# Substitutions in a minibinder against a bacterial PIN domain protein

The target was a PIN domain-containing protein from bacteria: MSKFVVDASAFLAYLRDEQGADIVENALINGCYISIINWVEVLSKIVDLGENPEEIIQKLKNEGILGNILIIIDCNEEDAITIALLRALTKSVGLSLGDRACLALGKRLNIPVLTADKIWSSLSVGVAITVIR

The starting design was a 92-residue minibinder: SLEAEIAAADSRRAYAALGMILEIMQSEALAEEMAKLVEEEKGMLSMRALMKSILRFLHRDPNVNQEKVNKVWKVLRDQQDLLDADIAELRQ

Folding the sequences together gives this model.
């Protein structure tokens, strides 16, 4: 069973039961990683929606998602180099810092990335990408 | 066939996990849900079906003890790792 690095768009699709949520659920039960940078994006969206991120975190812990099947990974110096190099490689589509952090984590762990952003399907950056919708 | 052997290994690991999870949780509600799942699967419970059912059960009942939840997911992860090894061996 393949593990995935998820970006904020994929995990938010699961949390909000959007199109592709079942694909993310299947990935979660096999084990997923998320960059701390993308986790900030998830929490930021929760705040933008007027919800309490601390309550959402506690609910995810109570279900065992956080800490068991979704593992938050810190960004390190190796990732910083990869993220910088990815800026040049992805210049044509203008990926954000967070997008490049997600791809860098996938490259470091040598596992595919799961995203809701269709633009990523056109990328050739040395890591497999699966789009959920 | 190889597919049948994989399915049998999957079911054995799923039932081993289920037994341990039922002992950890000590929950009549969970036991009823698992009996229903086993019947729906015609006795061929898979690790994937078990994990999905556990995740959805925990989503509906968020007041489960955190220590128990962590033990349940450890059991599921450990049995999945063993299944992955079983499949790799069968494919050699």

All structures and binding effects described here were computed, and none was measured.

The site on the target included a helical stretch bearing acidic D22 and E25, polar N26 and N30, and hydrophobic I29, with Y14 and M1 nearby. Another helical stretch, Q58 to E63, led into a loop containing G64, I65, N68 and I69. The binder faced this surface with helices 3 and 4. Each variant was made from, and compared with, the best design up to that point, called the parent.

## 1. W73H

The sequence containing W73H was predicted to bind the target far more loosely than the parent. On binder helix 4, W73 had hydrogen-bonded to the backbone of target E63 and rested against target G64, N68 and I69. The variant could not be placed reliably on the target, so its contacts were unknown. Histidine's smaller ring probably could not cover the loop as the indole had. W73 was kept.

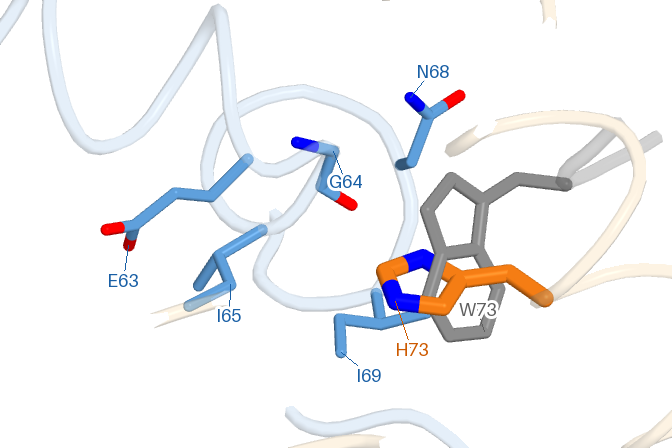
W73H beside target E63, G64, I65, N68 and I69, with the old side chain in gray, the new one in orange and target residues in blue. Each close-up shows one of several predicted models, with close polar atoms joined by dashes; the text follows the consensus of the predictions, so the two can differ.

## 2. R48K

With R48K, predicted affinity stayed near the parent's. On binder helix 3, arginine had donated a hydrogen bond to target N26, whereas lysine only grazed target N26 and I29. That bond therefore seemed to contribute little, as is common for polar contacts that compete with water. The parent was unchanged.

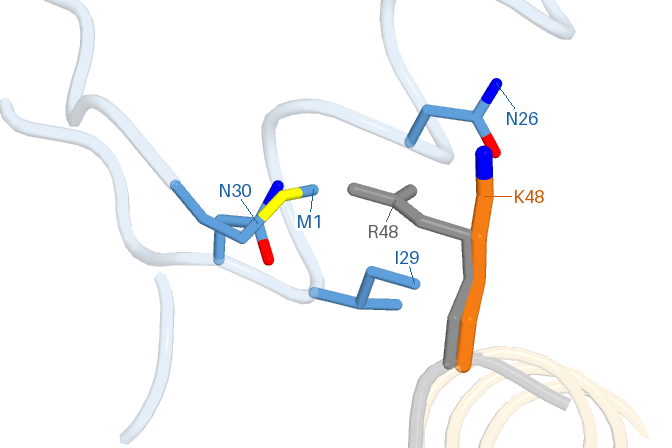
R48K near target M1, N26, I29 and N30.

## 3. Q66S

Set against the parent, Q66S was computed to roughly match it. On binder helix 4, glutamine had lain against target K61 and hydrogen-bonded to its backbone, while the shorter serine made no lasting contact. Elsewhere, binder R48 switched its hydrogen bond from target N26 to N30, binder L55 reached target I69, and binder R77 bonded to target N68. Either the glutamine mattered little or these shifts compensated. Q66S was not carried forward.

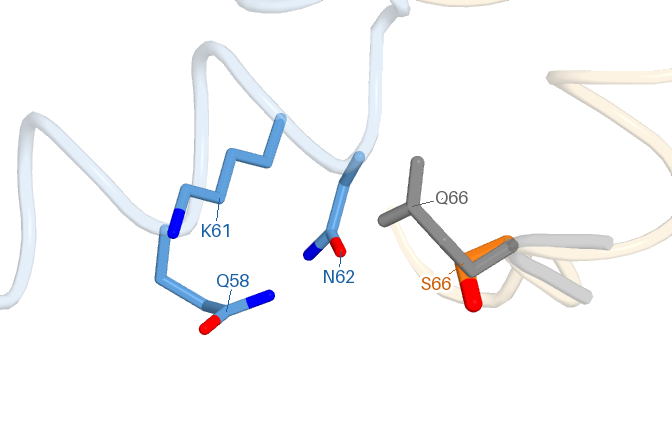
Q66S near target Q58, K61 and N62.

## 4. H59R

The variant carrying H59R was predicted to bind more tightly. On binder helix 3, histidine had touched and hydrogen-bonded to target E63 alone. Arginine formed a salt bridge with that glutamate, hydrogen-bonded to target Y14, and lay against target Y14, E63 and I65. Its reach and positive charge apparently outweighed any repulsion from nearby target K59.

Binder L55 also gained contact with target I69, binder R48 exchanged target N26 for N30, and binder Q66 lost its bond to the target K61 backbone. This variant became the parent.

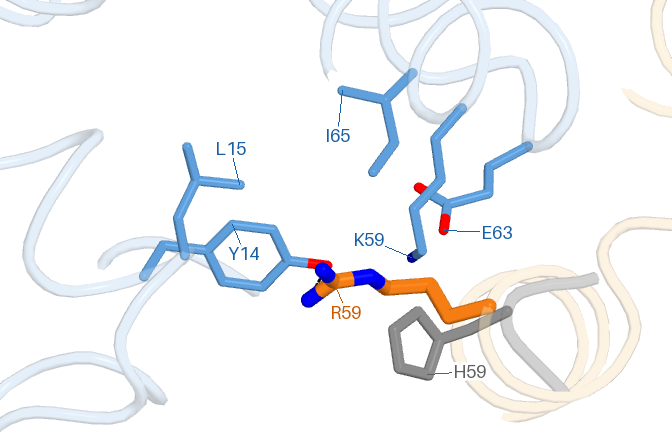
H59R among target Y14, L15, K59, E63 and I65.

## 5. R56P

Predicted affinity fell far below the parent's with R56P. On binder helix 3, R56 had formed salt bridges with target D22 and E25. Proline scarcely reached E25, although binder V69 gained a contact with target G64. Proline also lacks the backbone hydrogen that a helix needs for its internal bonding, so both lost charge pairing and helix strain may have contributed. R56 stayed.

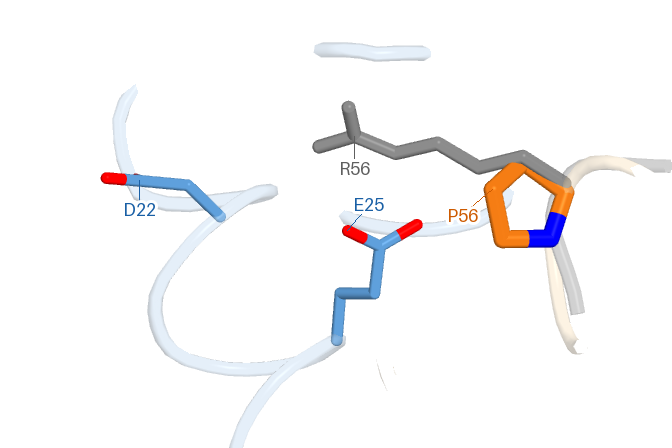
R56P opposite target D22 and E25.

## 6. R59M and Q80W

Together, R59M and Q80W underperformed the parent by a wide margin in the predictions. Methionine still touched target E63 but gave up the salt bridge and the contacts with target Y14 and I65. Binder R56 also lost its salt bridge to target D22. On binder helix 4, W80 met target M1, where glutamine had made no stable contact. Losing arginine's polar interactions was a plausible cause, though the two substitutions were not separated. Neither was kept.

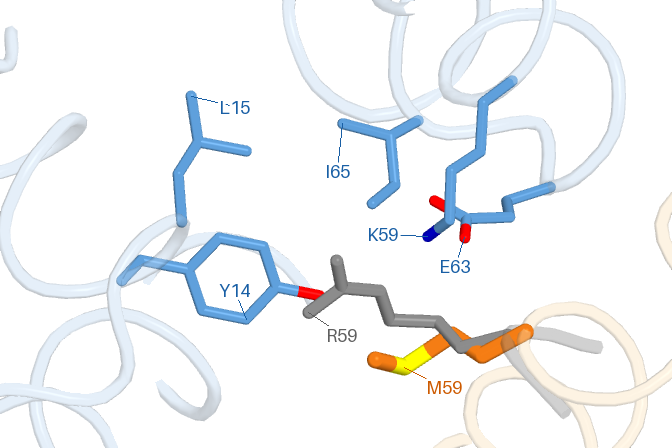
R59M among target Y14, L15, K59, E63 and I65.

## 7. R59L and Q66K

The sequence containing R59L and Q66K was predicted to bind much more loosely. Leucine, whose side chain offers neither charge nor hydrogen bonds, touched only target E63. Binder K66 merely brushed target K61, against which glutamine had rested. Either substitution could have hurt, but the result again suggested that hydrophobic bulk was a poor replacement for binder R59. The parent was retained.

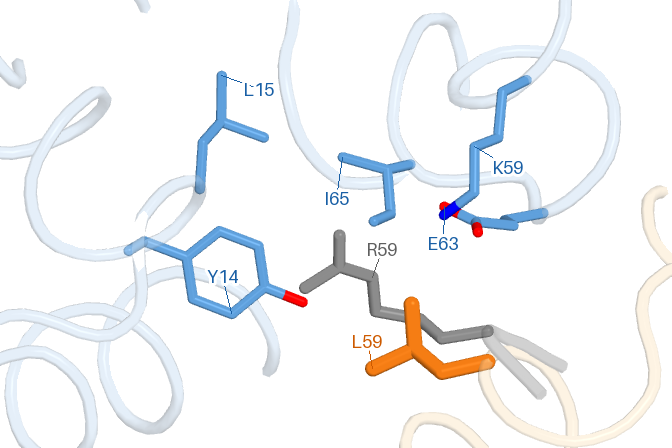
R59L among target Y14, L15, K59, E63 and I65.

## 8. L55I

Modelled affinity diminished with L55I. On binder helix 3, leucine had nestled against target I65 and I69. Isoleucine kept I69 but touched target E25 in place of I65. The two side chains are the same size, but isoleucine branches closer to the backbone, which probably fitted this hydrophobic patch less well. L55 was kept.

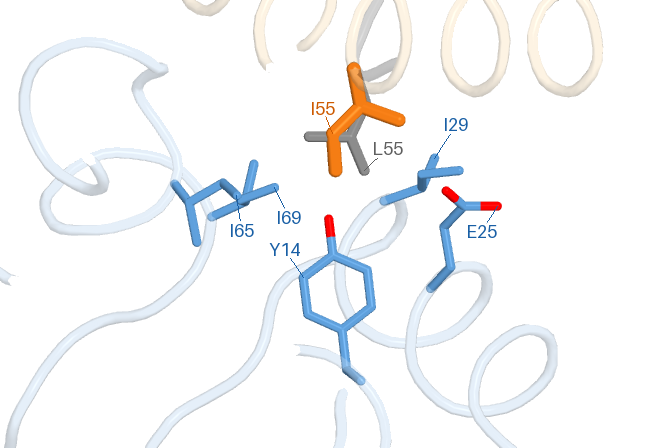
L55I near target Y14, E25, I29, I65 and I69.

## 9. R59E

Compared with the parent, R59E was computed to perform far worse. Glutamate still touched target E63, but it placed a negative charge near target E25 and E63, where arginine had supplied a positive one. The contacts with target Y14 and I65 disappeared, binder L55 lost target I69, and binder R56 lost its salt bridge to target D22. Turning attraction into repulsion probably unsettled the neighboring contacts too. R59 remained.

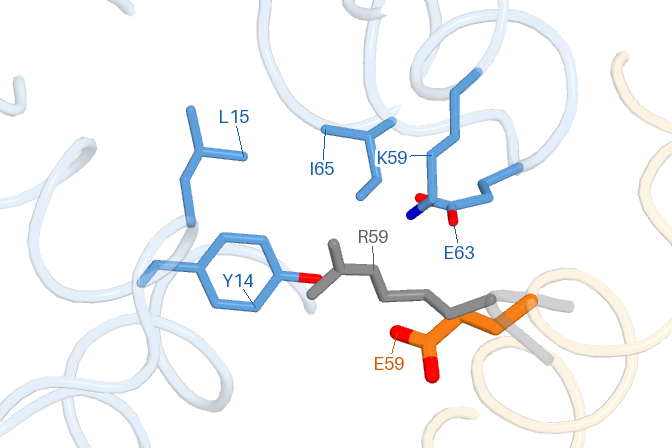
R59E among target Y14, L15, K59, E63 and I65.

## 10. R48Q and M51K

The variant with R48Q and M51K was predicted to hold the target more tightly. On binder helix 3, R48 had hydrogen-bonded to target N30 and M51 had leaned on target I29. Afterward, Q48 and K51 each did both, and binder L55 also reached I29. Glutamine and lysine carry polar tips on hydrocarbon stems, which plausibly suited an isoleucine beside an asparagine. Neither substitution could be credited alone, and both passed into the new parent.

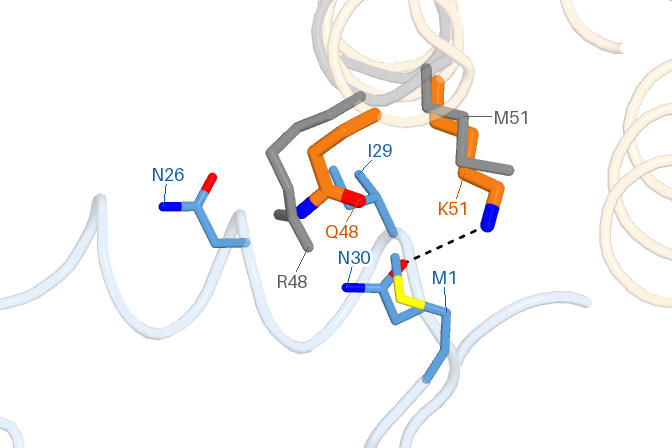
R48Q and M51K near target M1, N26, I29 and N30.

## 11. Q66H

Predicted affinity was essentially retained with Q66H. Histidine preserved glutamine's contact with target K61 and added a hydrogen bond to its backbone. Since serine had earlier removed such contacts without evident cost, binder position 66 appeared tolerant. An extra hydrogen bond need not help, because both partners must give up water to form it. The parent kept Q66.

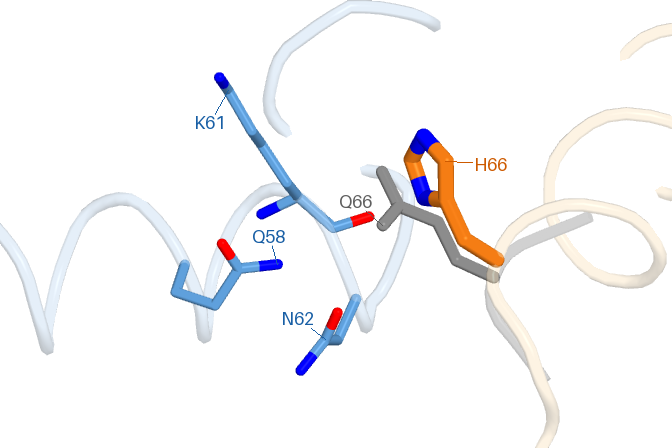
Q66H near target Q58, K61 and N62.

## 12. K36E

K36E stood about level with the parent in the predictions. This position lay on binder helix 2, and neither lysine nor glutamate made a persistent target contact. Binder R56 lost its close packing against target E25, with no apparent penalty. The charge reversal was probably tolerated because it lay away from the interface. It was not adopted.

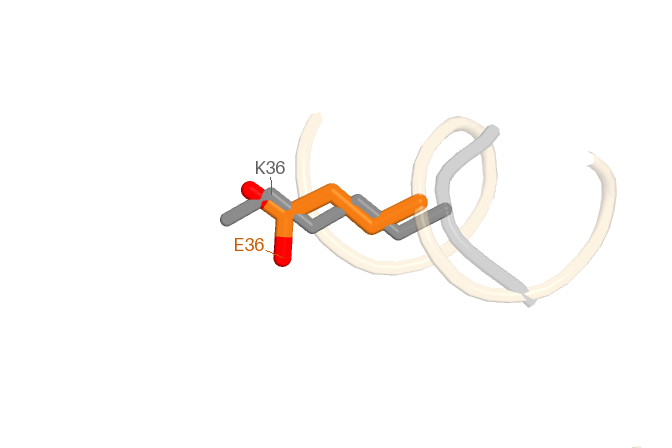
K36E, with no target residue close enough to be drawn.

## 13. V69Y and Q80K

The sequence containing V69Y and Q80K was expected to bind far more weakly. On binder helix 4, valine had only skimmed target N62, E63 and G64, whereas tyrosine pressed against N62 and E63. Binder K80 lost the contact that Q80 made with target M1 in this parent. Binder L55 and Q66 gained contacts with target E25 and N62, respectively, while binder K51 lost its hydrogen bond to target N30.

The bulky ring may have displaced the binder, but the contacts did not clearly explain so large a drop or assign it to one substitution. Both were discarded.

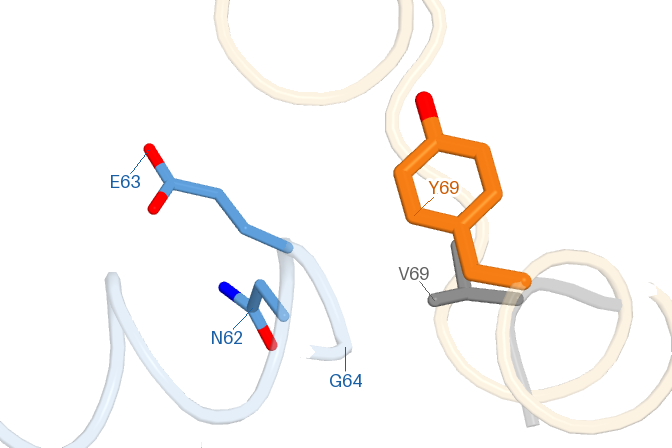
V69Y beside target N62, E63 and G64.

## 14. K52I

With K52I, computed affinity remained about the same. On binder helix 3, lysine had touched target E25 and hydrogen-bonded to target N26. Isoleucine instead settled against target I29, and binder Q48 picked up a bond to N26. These gains may have balanced the losses. K52 stayed in the parent.

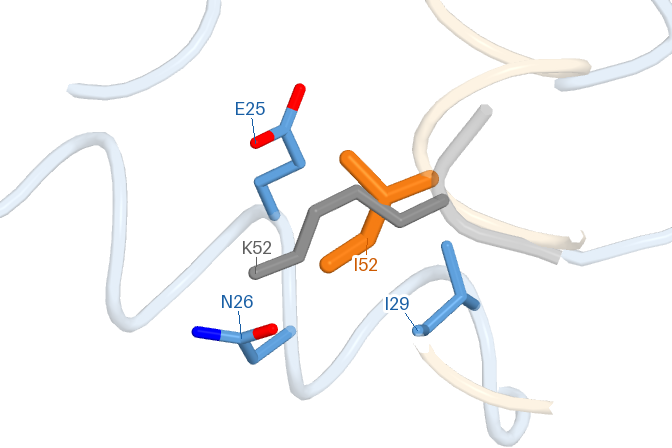
K52I near target E25, N26 and I29.

## 15. V69S

Set against the parent, V69S was predicted to outperform it. Where valine had made only glancing contact, serine hydrogen-bonded to the backbones of target N62 and G64 and fitted against target E63. Backbone groups at the end of a helix often lack partners, and a small hydroxyl seemed well placed to satisfy them here. This variant became the parent.

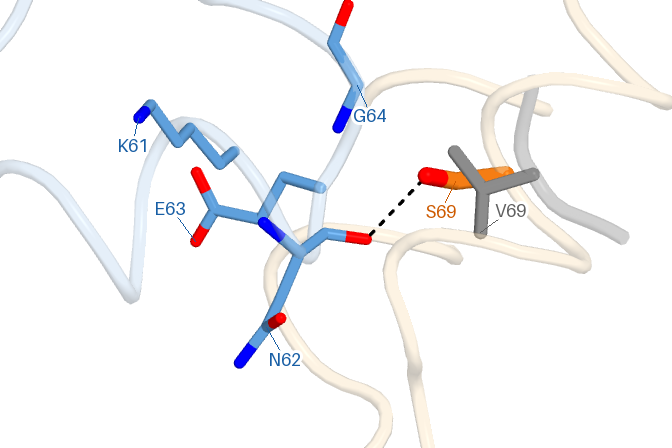
V69S beside target K61, N62, E63 and G64.

## 16. R59T and S69V

The variant carrying R59T and S69V was predicted to bind more loosely. Threonine touched only target E63, without arginine's salt bridge or its reach to target Y14 and I65. Valine gave up serine's bonds to the target backbone, and binder V64, in a loop, lost contact with target N62. Both substitutions removed interactions associated with earlier gains, so each may have contributed. Neither was kept.

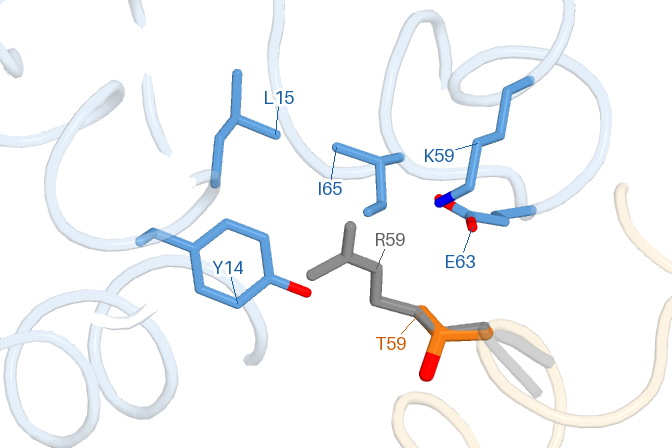
R59T among target Y14, L15, K59, E63 and I65.

## 17. K52R and L55G

Modelled affinity declined with K52R and L55G. Arginine kept the hydrogen bond to target N26 but lost lysine's contact with target E25 and the salt bridge it made to target D22 in this parent. Glycine left no side chain to cover target I29, I65 and I69 as leucine had. Binder W73 gained target I29 but lost its bond to the target E63 backbone, while binder S69 gained one to the target K61 backbone.

Lost hydrophobic packing and glycine's tendency to loosen helices were plausible causes, although K52R could have shared responsibility. The parent was retained.

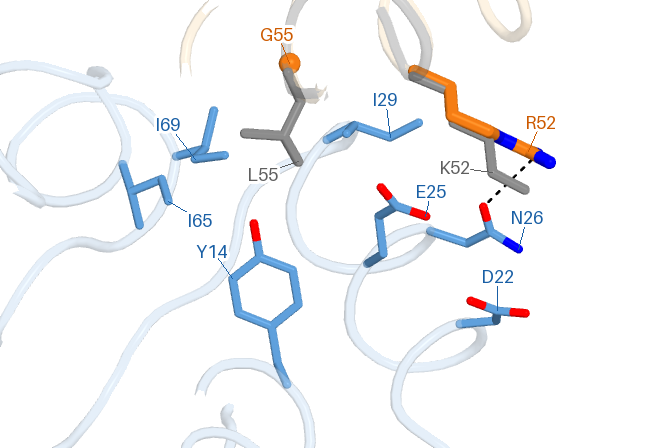
K52R and L55G near target Y14, D22, E25, N26, I29, I65 and I69.

## The final design and what the target favored

The best design was variant 15, which carried R48Q, M51K, H59R and V69S. It was predicted to bind far better than the start, and its interface was modelled with confidence.

Its sequence was: SLEAEIAAADSRRAYAALGMILEIMQSEALAEEMAKLVEEEKGMLSMQALKKSILRFLRRDPNVNQEKSNKVWKVLRDQQDLLDADIAELRQ

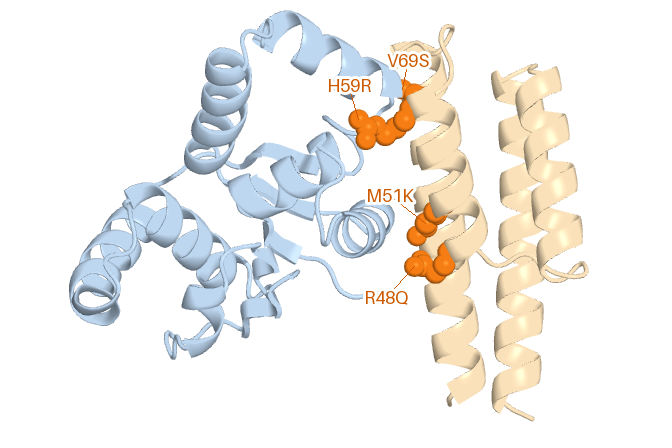
The whole final complex, with the target in pale blue, the binder in pale orange and the side chains that differ from the start as orange spheres.

On binder helix 3, the predictions favored long, positive side chains facing the target's acids: R59 reaching target E63 and Y14, and R56 pairing with target D22 and E25. Beside them, leucine at binder position 55 suited the hydrophobic patch of target I29, I65 and I69. Binder Q48 and K51 were favored as a pair, with K51 spanning target I29 and N30 and Q48 resting on target M1 in the final model.

On binder helix 4, the predictions favored a large aromatic, W73, over the target loop and a small polar residue, S69, against the target backbone. Binder positions 36, 52 and 66 tolerated the single substitutions tried.

The predictions argued against an acid at binder position 59, proline at 56, isoleucine at 55 and histidine at 73. Methionine, leucine or threonine at 59, glycine at 55 and tyrosine at 69 also looked unfavorable, though each was seen only alongside a second substitution.